Mutating a minibinder against methylglyoxal synthase

The starting design is a 65-residue minibinder that lays two helices against a mostly helical surface of its target, methylglyoxal synthase from Clostridia.

Target sequence: MNVGLVAHDAKKMLMQNLCIAYQDILRKHTLYATATTGKVIEEVTNLSIHKFQVGHFGGMHQIGALIQNNEIDLLIFLQDPDNKQRTQGFYDVLNLCDKHNIPCATNLPTAEALIMALDRGDLDWREMYK

Starting binder sequence: SKLREILRILEVIRRAILMMLEALYDMLRKEEDGDGRKIIKSMIKELQEILKIVAKAIEEIKKQL

The two are predicted to dock like this:
């Protein structure tokens, strides 16, 4: 399964700890992240992550393109609810996930539940949608 | 089995450690006192080490099942 990993700056350390906690599950799948989020995860895990480059288009645009092409099967987006400047980009990503029936976690409890569901094969129905 | 029961308990502990880490990061964001920040950072560091131990234990038990 293809898993997207995104975190607002204030949540990048929480994303790092989430990946430490579940790396035995996550390593079985293809992982995508923005460059900064991916580097933070790789510092403390042995996970192999496809990292997007920071540039004219930015990492969020690149992950958004994968979502729009229905190439992401699960998105974990740990958002900072106190970050008003990044709120519209977050909602745009949620709308893309809804258009493609992509399971999306935006907080820690939902992320843990969906990672466990991923490990049980509960998300395999996405292959039927493709 | 006893291993499956231990695994389920460790999974609850893993979740609890992540919840505590989230709360500590939120506390650190609001803490302005230097000594208070040092205490919170120390707690975060200790819980992250425990998280690594618990995650490894879960992985090892799964290999036995």

On the binder's first helix, L18 nestles among target residues N17, L18, A21, L108 and E112, with R14 nearby against the target's A21 and Y22. Farther along, the binder's E22, Y25 and R29 reach the target's K11, N17 and acidic D80/D82 loop, respectively. The second helix covers target I20 and A21, then forms salt bridges from its E59 to target R27 and from its K62 to target D24 and D119.

All structures and outcomes here come from computation, with nothing measured in the laboratory. Each mutant is built on and compared with the current lead, meaning the best design so far. Mutations always refer to the binder.

We begin with R14I and L18R, which together give a far poorer predicted binder. The original side chains cover the target patch around A21, Y22 and L108, but the mutant cannot be placed reliably, so its contacts are unknown. Putting a charged arginine into leucine's largely nonpolar site is a plausible cause, although R14I may contribute.

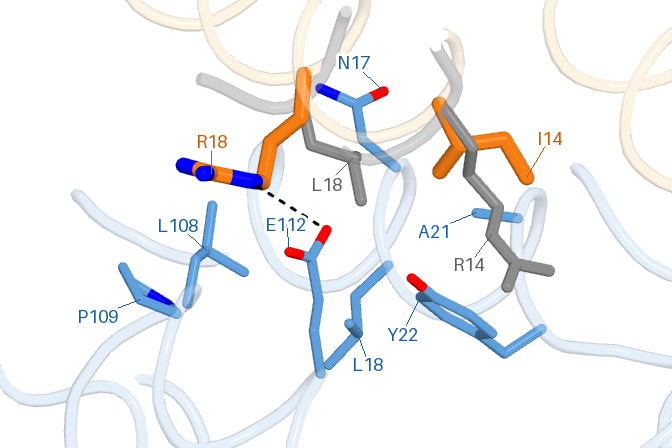
L18R and R14I near target L18, A21, Y22, L108 and E112, with old side chains gray, new ones orange and target residues blue. Dashes in these pictures mark polar contacts in a single prediction; a bond that most other predictions lack is treated as absent in the text.

The combination of L21F, R29I and K52H is expected to hurt greatly. Phenylalanine still meets target N17, and histidine still meets target I20. Isoleucine, however, cannot replace arginine's salt bridges to target D80 and D82, and the binder's E59 also lets go of target R27. The lost charge pairs may outweigh new contacts with target L14 and Q16.

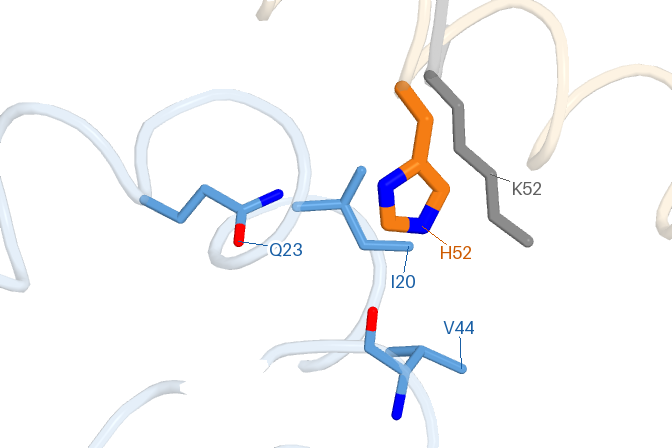
K52H beside target I20, Q23 and V44.

Pairing L18E with Q48R yields a much poorer predicted binder. The mutations remove the central leucine and a second-helix glutamine that hydrogen bonds to target N17, and no dependable binding arrangement emerges. Charges of both signs have now fared badly at binder position 18, suggesting a need for a hydrophobic residue, though neither is tested alone.

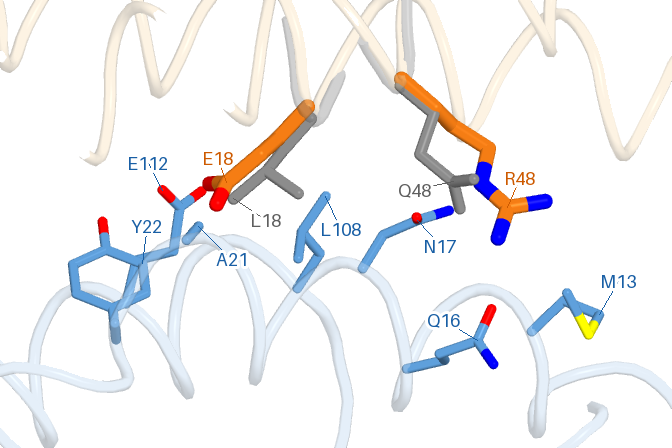
L18E and Q48R, laid onto the earlier design's pose, near target Q16, N17, A21, L108 and E112.

R14M with E22K is expected to hurt. Methionine keeps arginine's contacts with target A21 and Y22. At binder position 22, lysine turns a salt bridge with target K11 into a meeting of positive charges and loses contact with target L108. That looks unfavorable, but this mutant cannot separate the two effects.

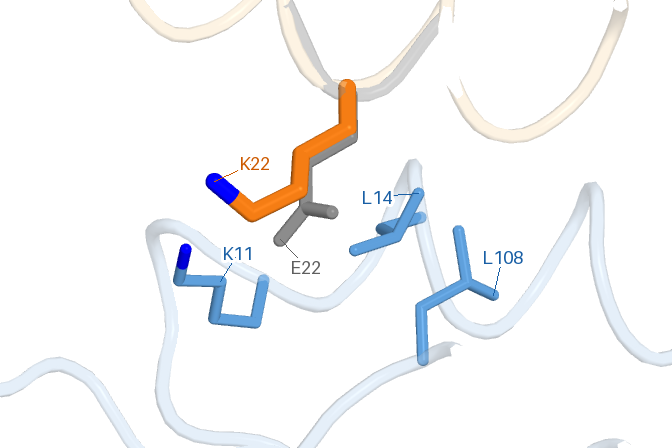
E22K with target K11, L14 and L108.

On the second helix, K52E and E59R make a far poorer predicted binder. Glutamate only grazes target I20, where lysine rested. Arginine exchanges the bridge to target R27 for one to target D24, while the binder's K62 loses its own bridge to D24. The new pair may simply displace an existing one.

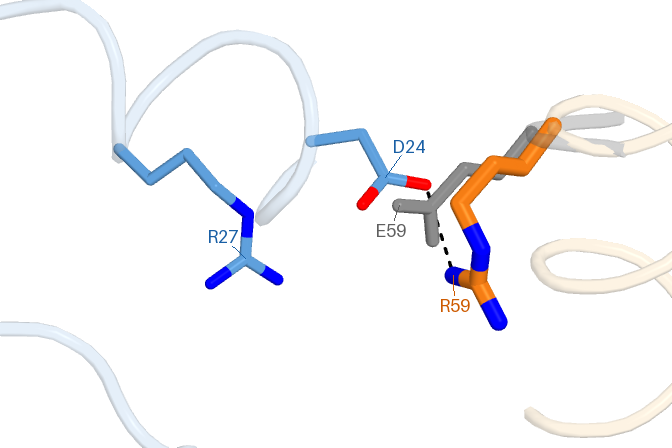
E59R with target D24 and R27.

Together, E22F, L51I and E59D are expected to hurt severely. Phenylalanine keeps target L14 but gives up K11 and L108. Isoleucine keeps target A21 but loses N17 and I20. Aspartate, shorter than glutamate, no longer bridges to target R27 and sits close to the negative charge of target D24. Any of these could contribute.

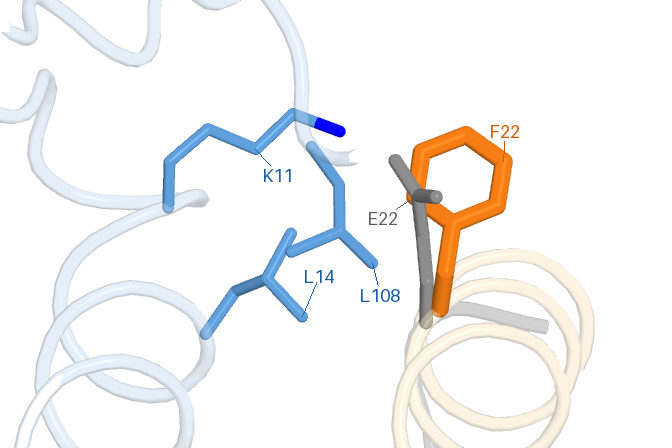
E22F beside target K11, L14 and L108.

R14M alone gives a poorer predicted binder. Methionine lies against target A21 and Y22 just as arginine does, so the contacts do not explain the loss. Arginine's charge or hydrogen bonding ability may matter. This also means the earlier double mutant's result cannot be assigned wholly to E22K.

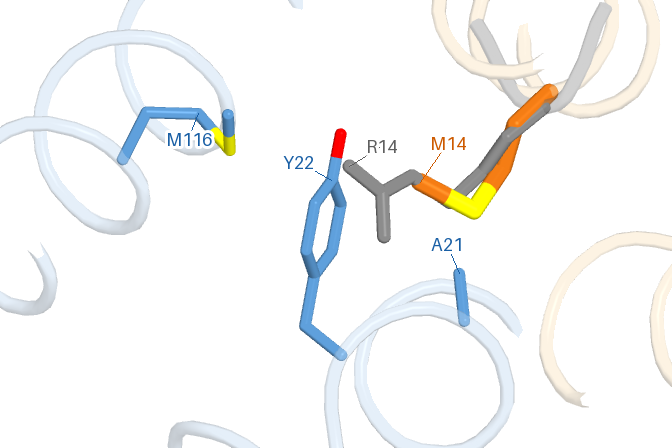
R14M with target A21, Y22 and M116.

E22D, which shortens the side chain by one carbon, is expected to hurt greatly. The bridge to target K11 and the contact with L14 survive, but target L108 is lost. Elsewhere, bridges to target D80, R27 and D24 disappear. One reading is that the binder shifts to keep the shorter acid paired, disturbing distant contacts. Preserving charge is not enough here.

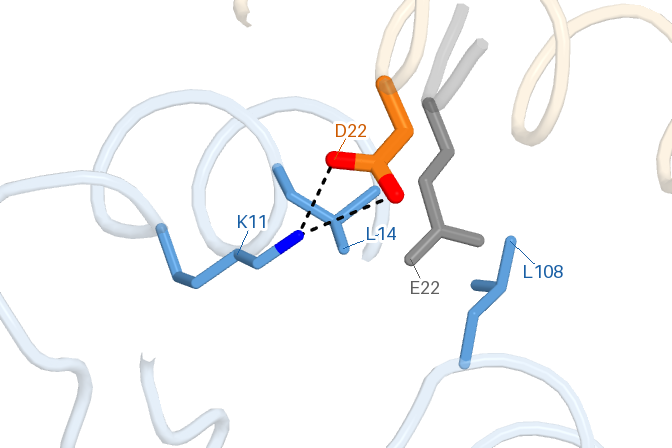
E22D near target K11, L14 and L108.

With E59Q, the design is a poorer predicted binder. Glutamine has nearly the shape of glutamate and still rests against target D24, but it cannot form the salt bridge to target R27. Because this mutation stands alone, it is good evidence that the negative charge is useful.

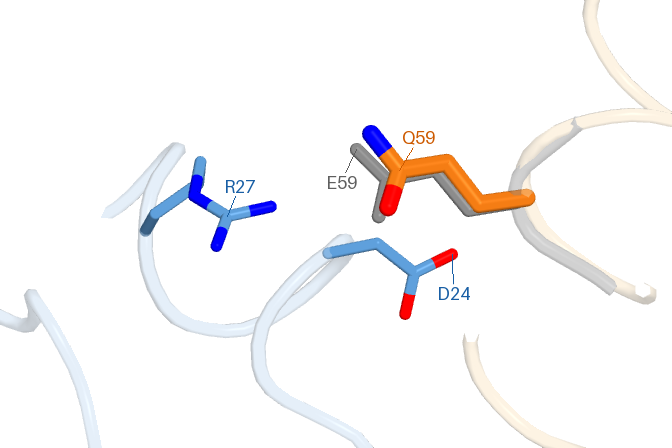
E59Q beside target D24 and R27.

E11D and M19A, both on the first helix, are together expected to help. Both lie at the rim: position 11 brushes target M116 and now also Y22, while position 19 skims target L108 before and after. The binder's R14 gains a hydrogen bond to the backbone of target A21, and its R29 loses the bridge to target D82. Smaller rim residues may let the helix settle differently. This mutant becomes the current lead.

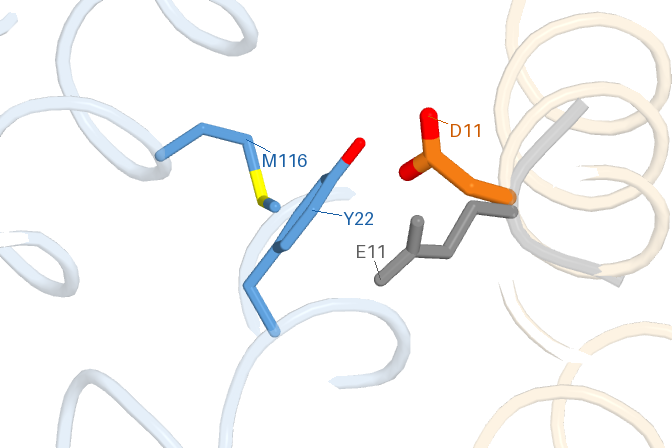
E11D with target Y22 and M116.

Adding R14M and E59S produces a much poorer predicted binder. Methionine stays against target A21 and Y22 but cannot supply the backbone hydrogen bond. Serine hydrogen bonds to target D24 and forfeits the bridge to R27. The binder's K62 also loses its bridge to target D24, and its L18 parts from target E112, suggesting that both helices are disturbed.

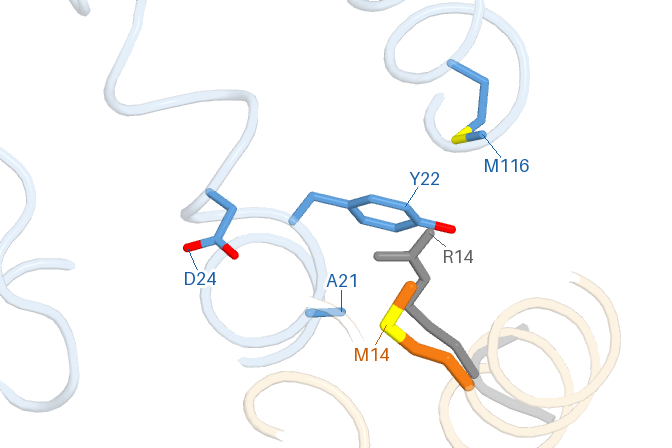
R14M near target A21, Y22, D24 and M116.

Y25N is expected to hurt. Asparagine still touches target M13 but lacks tyrosine's hydrogen bond to target N17, probably because it is too short. Bridges to target D80 and R27 vanish as well, so the large ring may help position the binder as a whole.

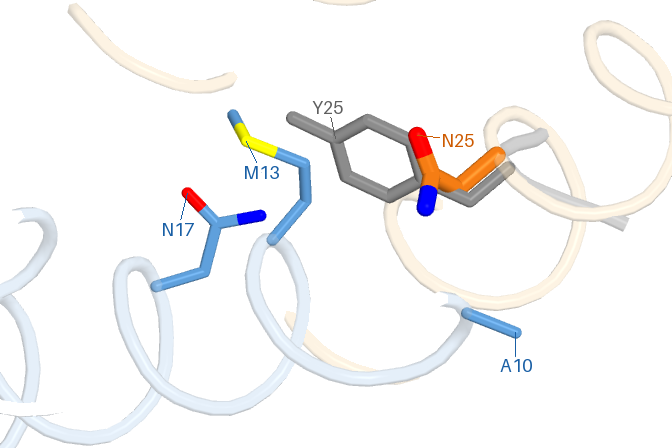
Y25N with target A10, M13 and N17.

The mutant carrying M27E, Q48V and A57M is a better predicted binder. Positions 27 and 57 make no lasting target contact before or after. Valine gives up glutamine's hydrogen bond to target N17 and only brushes N17 and I20, while the binder's Y25 now settles against target L14 and N17. Valine may leave the tyrosine more room, although no single mutation can be credited. All three pass into the current lead.

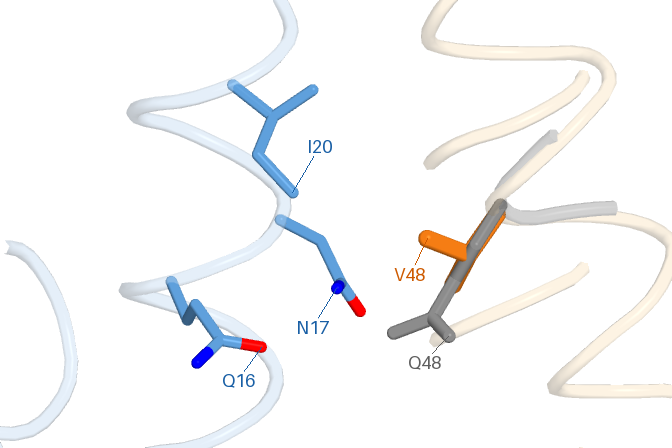
Q48V beside target Q16, N17 and I20.

L21N, E59Q and K62A are jointly expected to hurt. Asparagine replaces leucine's contact with target N17 by a hydrogen bond. Meanwhile, the other two mutations remove the second helix's salt bridges to target R27, D24 and D119. The added hydrogen bond apparently does not compensate.

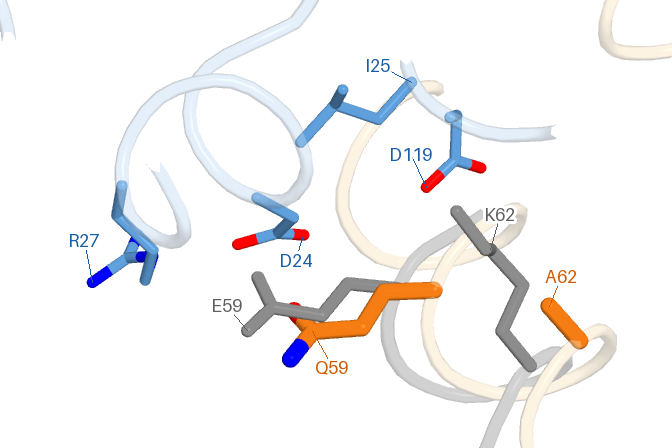
E59Q and K62A with target D24, I25, R27 and D119.

Combining D11E, M43E and V48Q gives a poorer predicted binder. Position 43 stays clear of the target, and the other two mutations restore starting residues. Glutamine regains its hydrogen bond to target N17, but the binder's Y25 loses its close fit against target L14 and N17. The binder's R14 also moves its hydrogen bond from target A21 to Y22. This fits the idea that glutamine competes with the binder's tyrosine, without proving it.

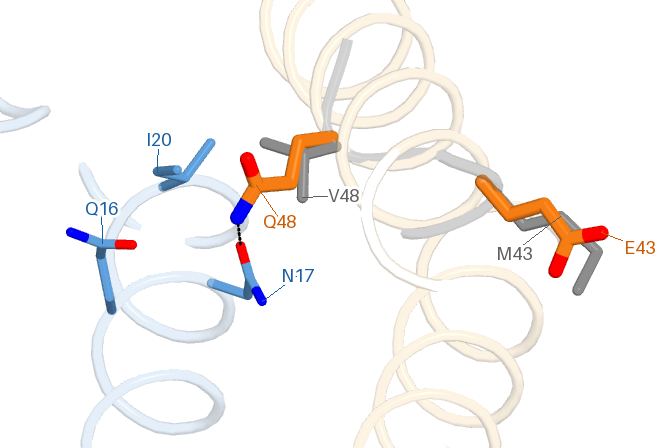
V48Q and M43E, shown with target Q16, N17 and I20.

R15I together with Y25E is expected to hurt. Isoleucine preserves the contact with target E112. Glutamate still touches target M13 and hydrogen bonds to N17 and the backbone of L14, but it lacks the ring's packing against those last two residues. The binder's R29 also leaves target D80 and approaches the positive K11. Hydrogen bonds seem an incomplete substitute for aromatic surface.

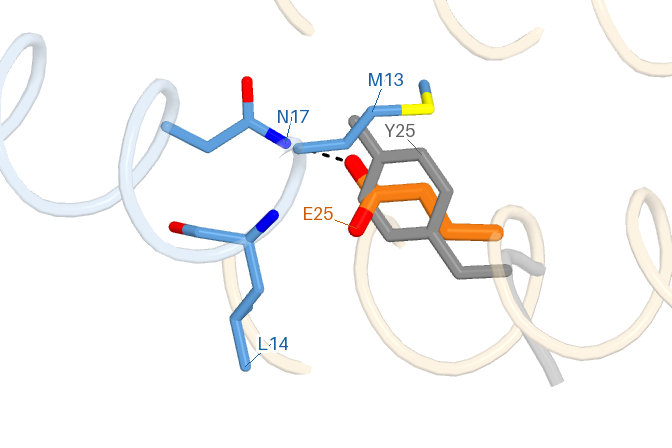
Y25E near target M13, L14 and N17.

I50E, on the second helix, is expected to help. Neither isoleucine nor glutamate makes a persistent contact with the target, so the interface offers no direct explanation. Glutamate may suit a solvent-facing site or improve the binder's charge balance. The mutation joins the current lead.

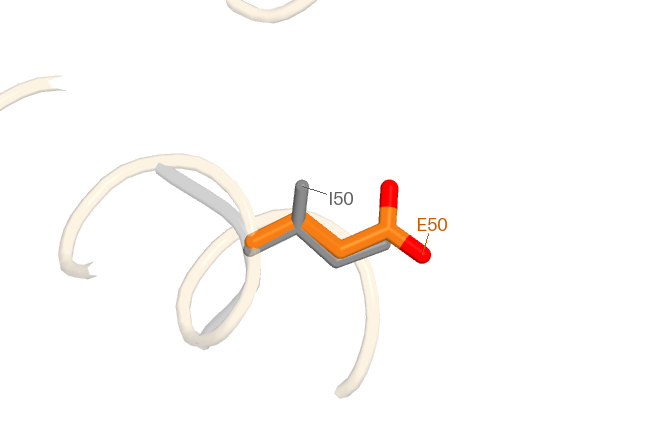
I50E, with no target residue close enough to be drawn.

L21H, E22F and Y25M make a far poorer predicted binder. Histidine adds a contact with target L14 and a hydrogen bond to N17. However, phenylalanine loses target K11 and L108, methionine retains only target M13, and the bridge to target D80 disappears. These losses probably outweigh what histidine offers.

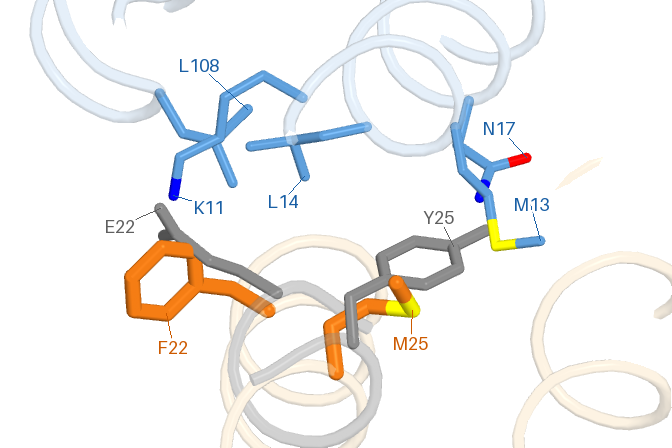
E22F and Y25M with target K11, M13, L14, N17 and L108.

I13E with E59S is expected to hurt greatly. Position 13 has no stable target contact in either form. Serine loses the bridge to target R27 and scarcely reaches D24. This agrees with the other replacements of E59, although I13E could also affect the binder's own fold.

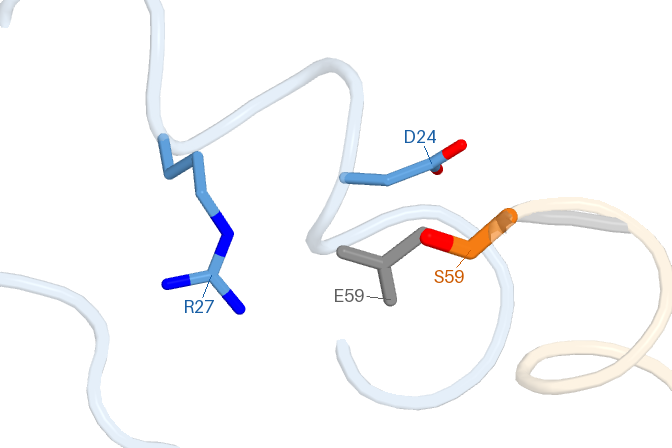
E59S beside target D24 and R27.

The best design overall is the lead carrying E11D, M19A, M27E, Q48V, I50E and A57M. It is a far better predicted binder than the start, and its interface is modelled with confidence.

Final binder sequence: SKLREILRILDVIRRAILAMLEALYDELRKEEDGDGRKIIKSMIKELVEELKIVAKMIEEIKKQL

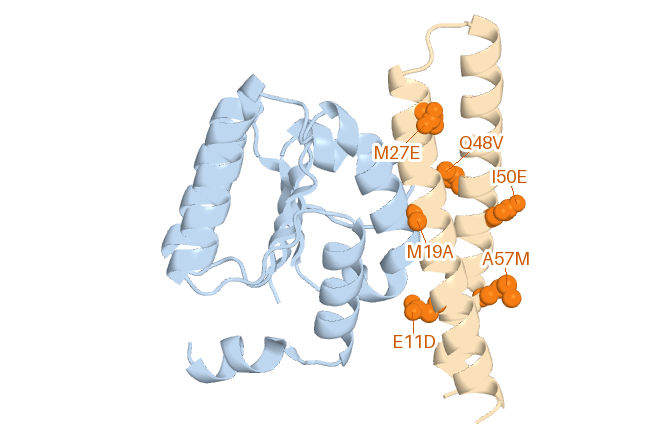
The final complex, with the target pale blue, the binder pale orange and side chains that differ from the start as orange spheres.

Against this target, the predictions favor a hydrophobic center flanked by long polar and charged side chains. The binder's L18 fills the patch around target A21 and L108, with its L21, L51 and A55 covering the neighboring surface. Position 14 favors arginine, which can hydrogen bond to the target backbone. Position 22 favors glutamate, the only residue tried that reaches both target K11 and L108. Position 25 favors tyrosine, which combines broad packing with a hydrogen bond to target N17, and position 59 favors glutamate facing target R27. The binder's R29 and K62 supply positive partners for target aspartates, though neither is tested alone.

The predictions argue against charge at binder position 18, against shortening, neutralizing or reversing the acids at 22 and 59, and against removing the ring at 25. They favor keeping these central contacts and making changes at the rim or away from the interface, where all the retained mutations lie.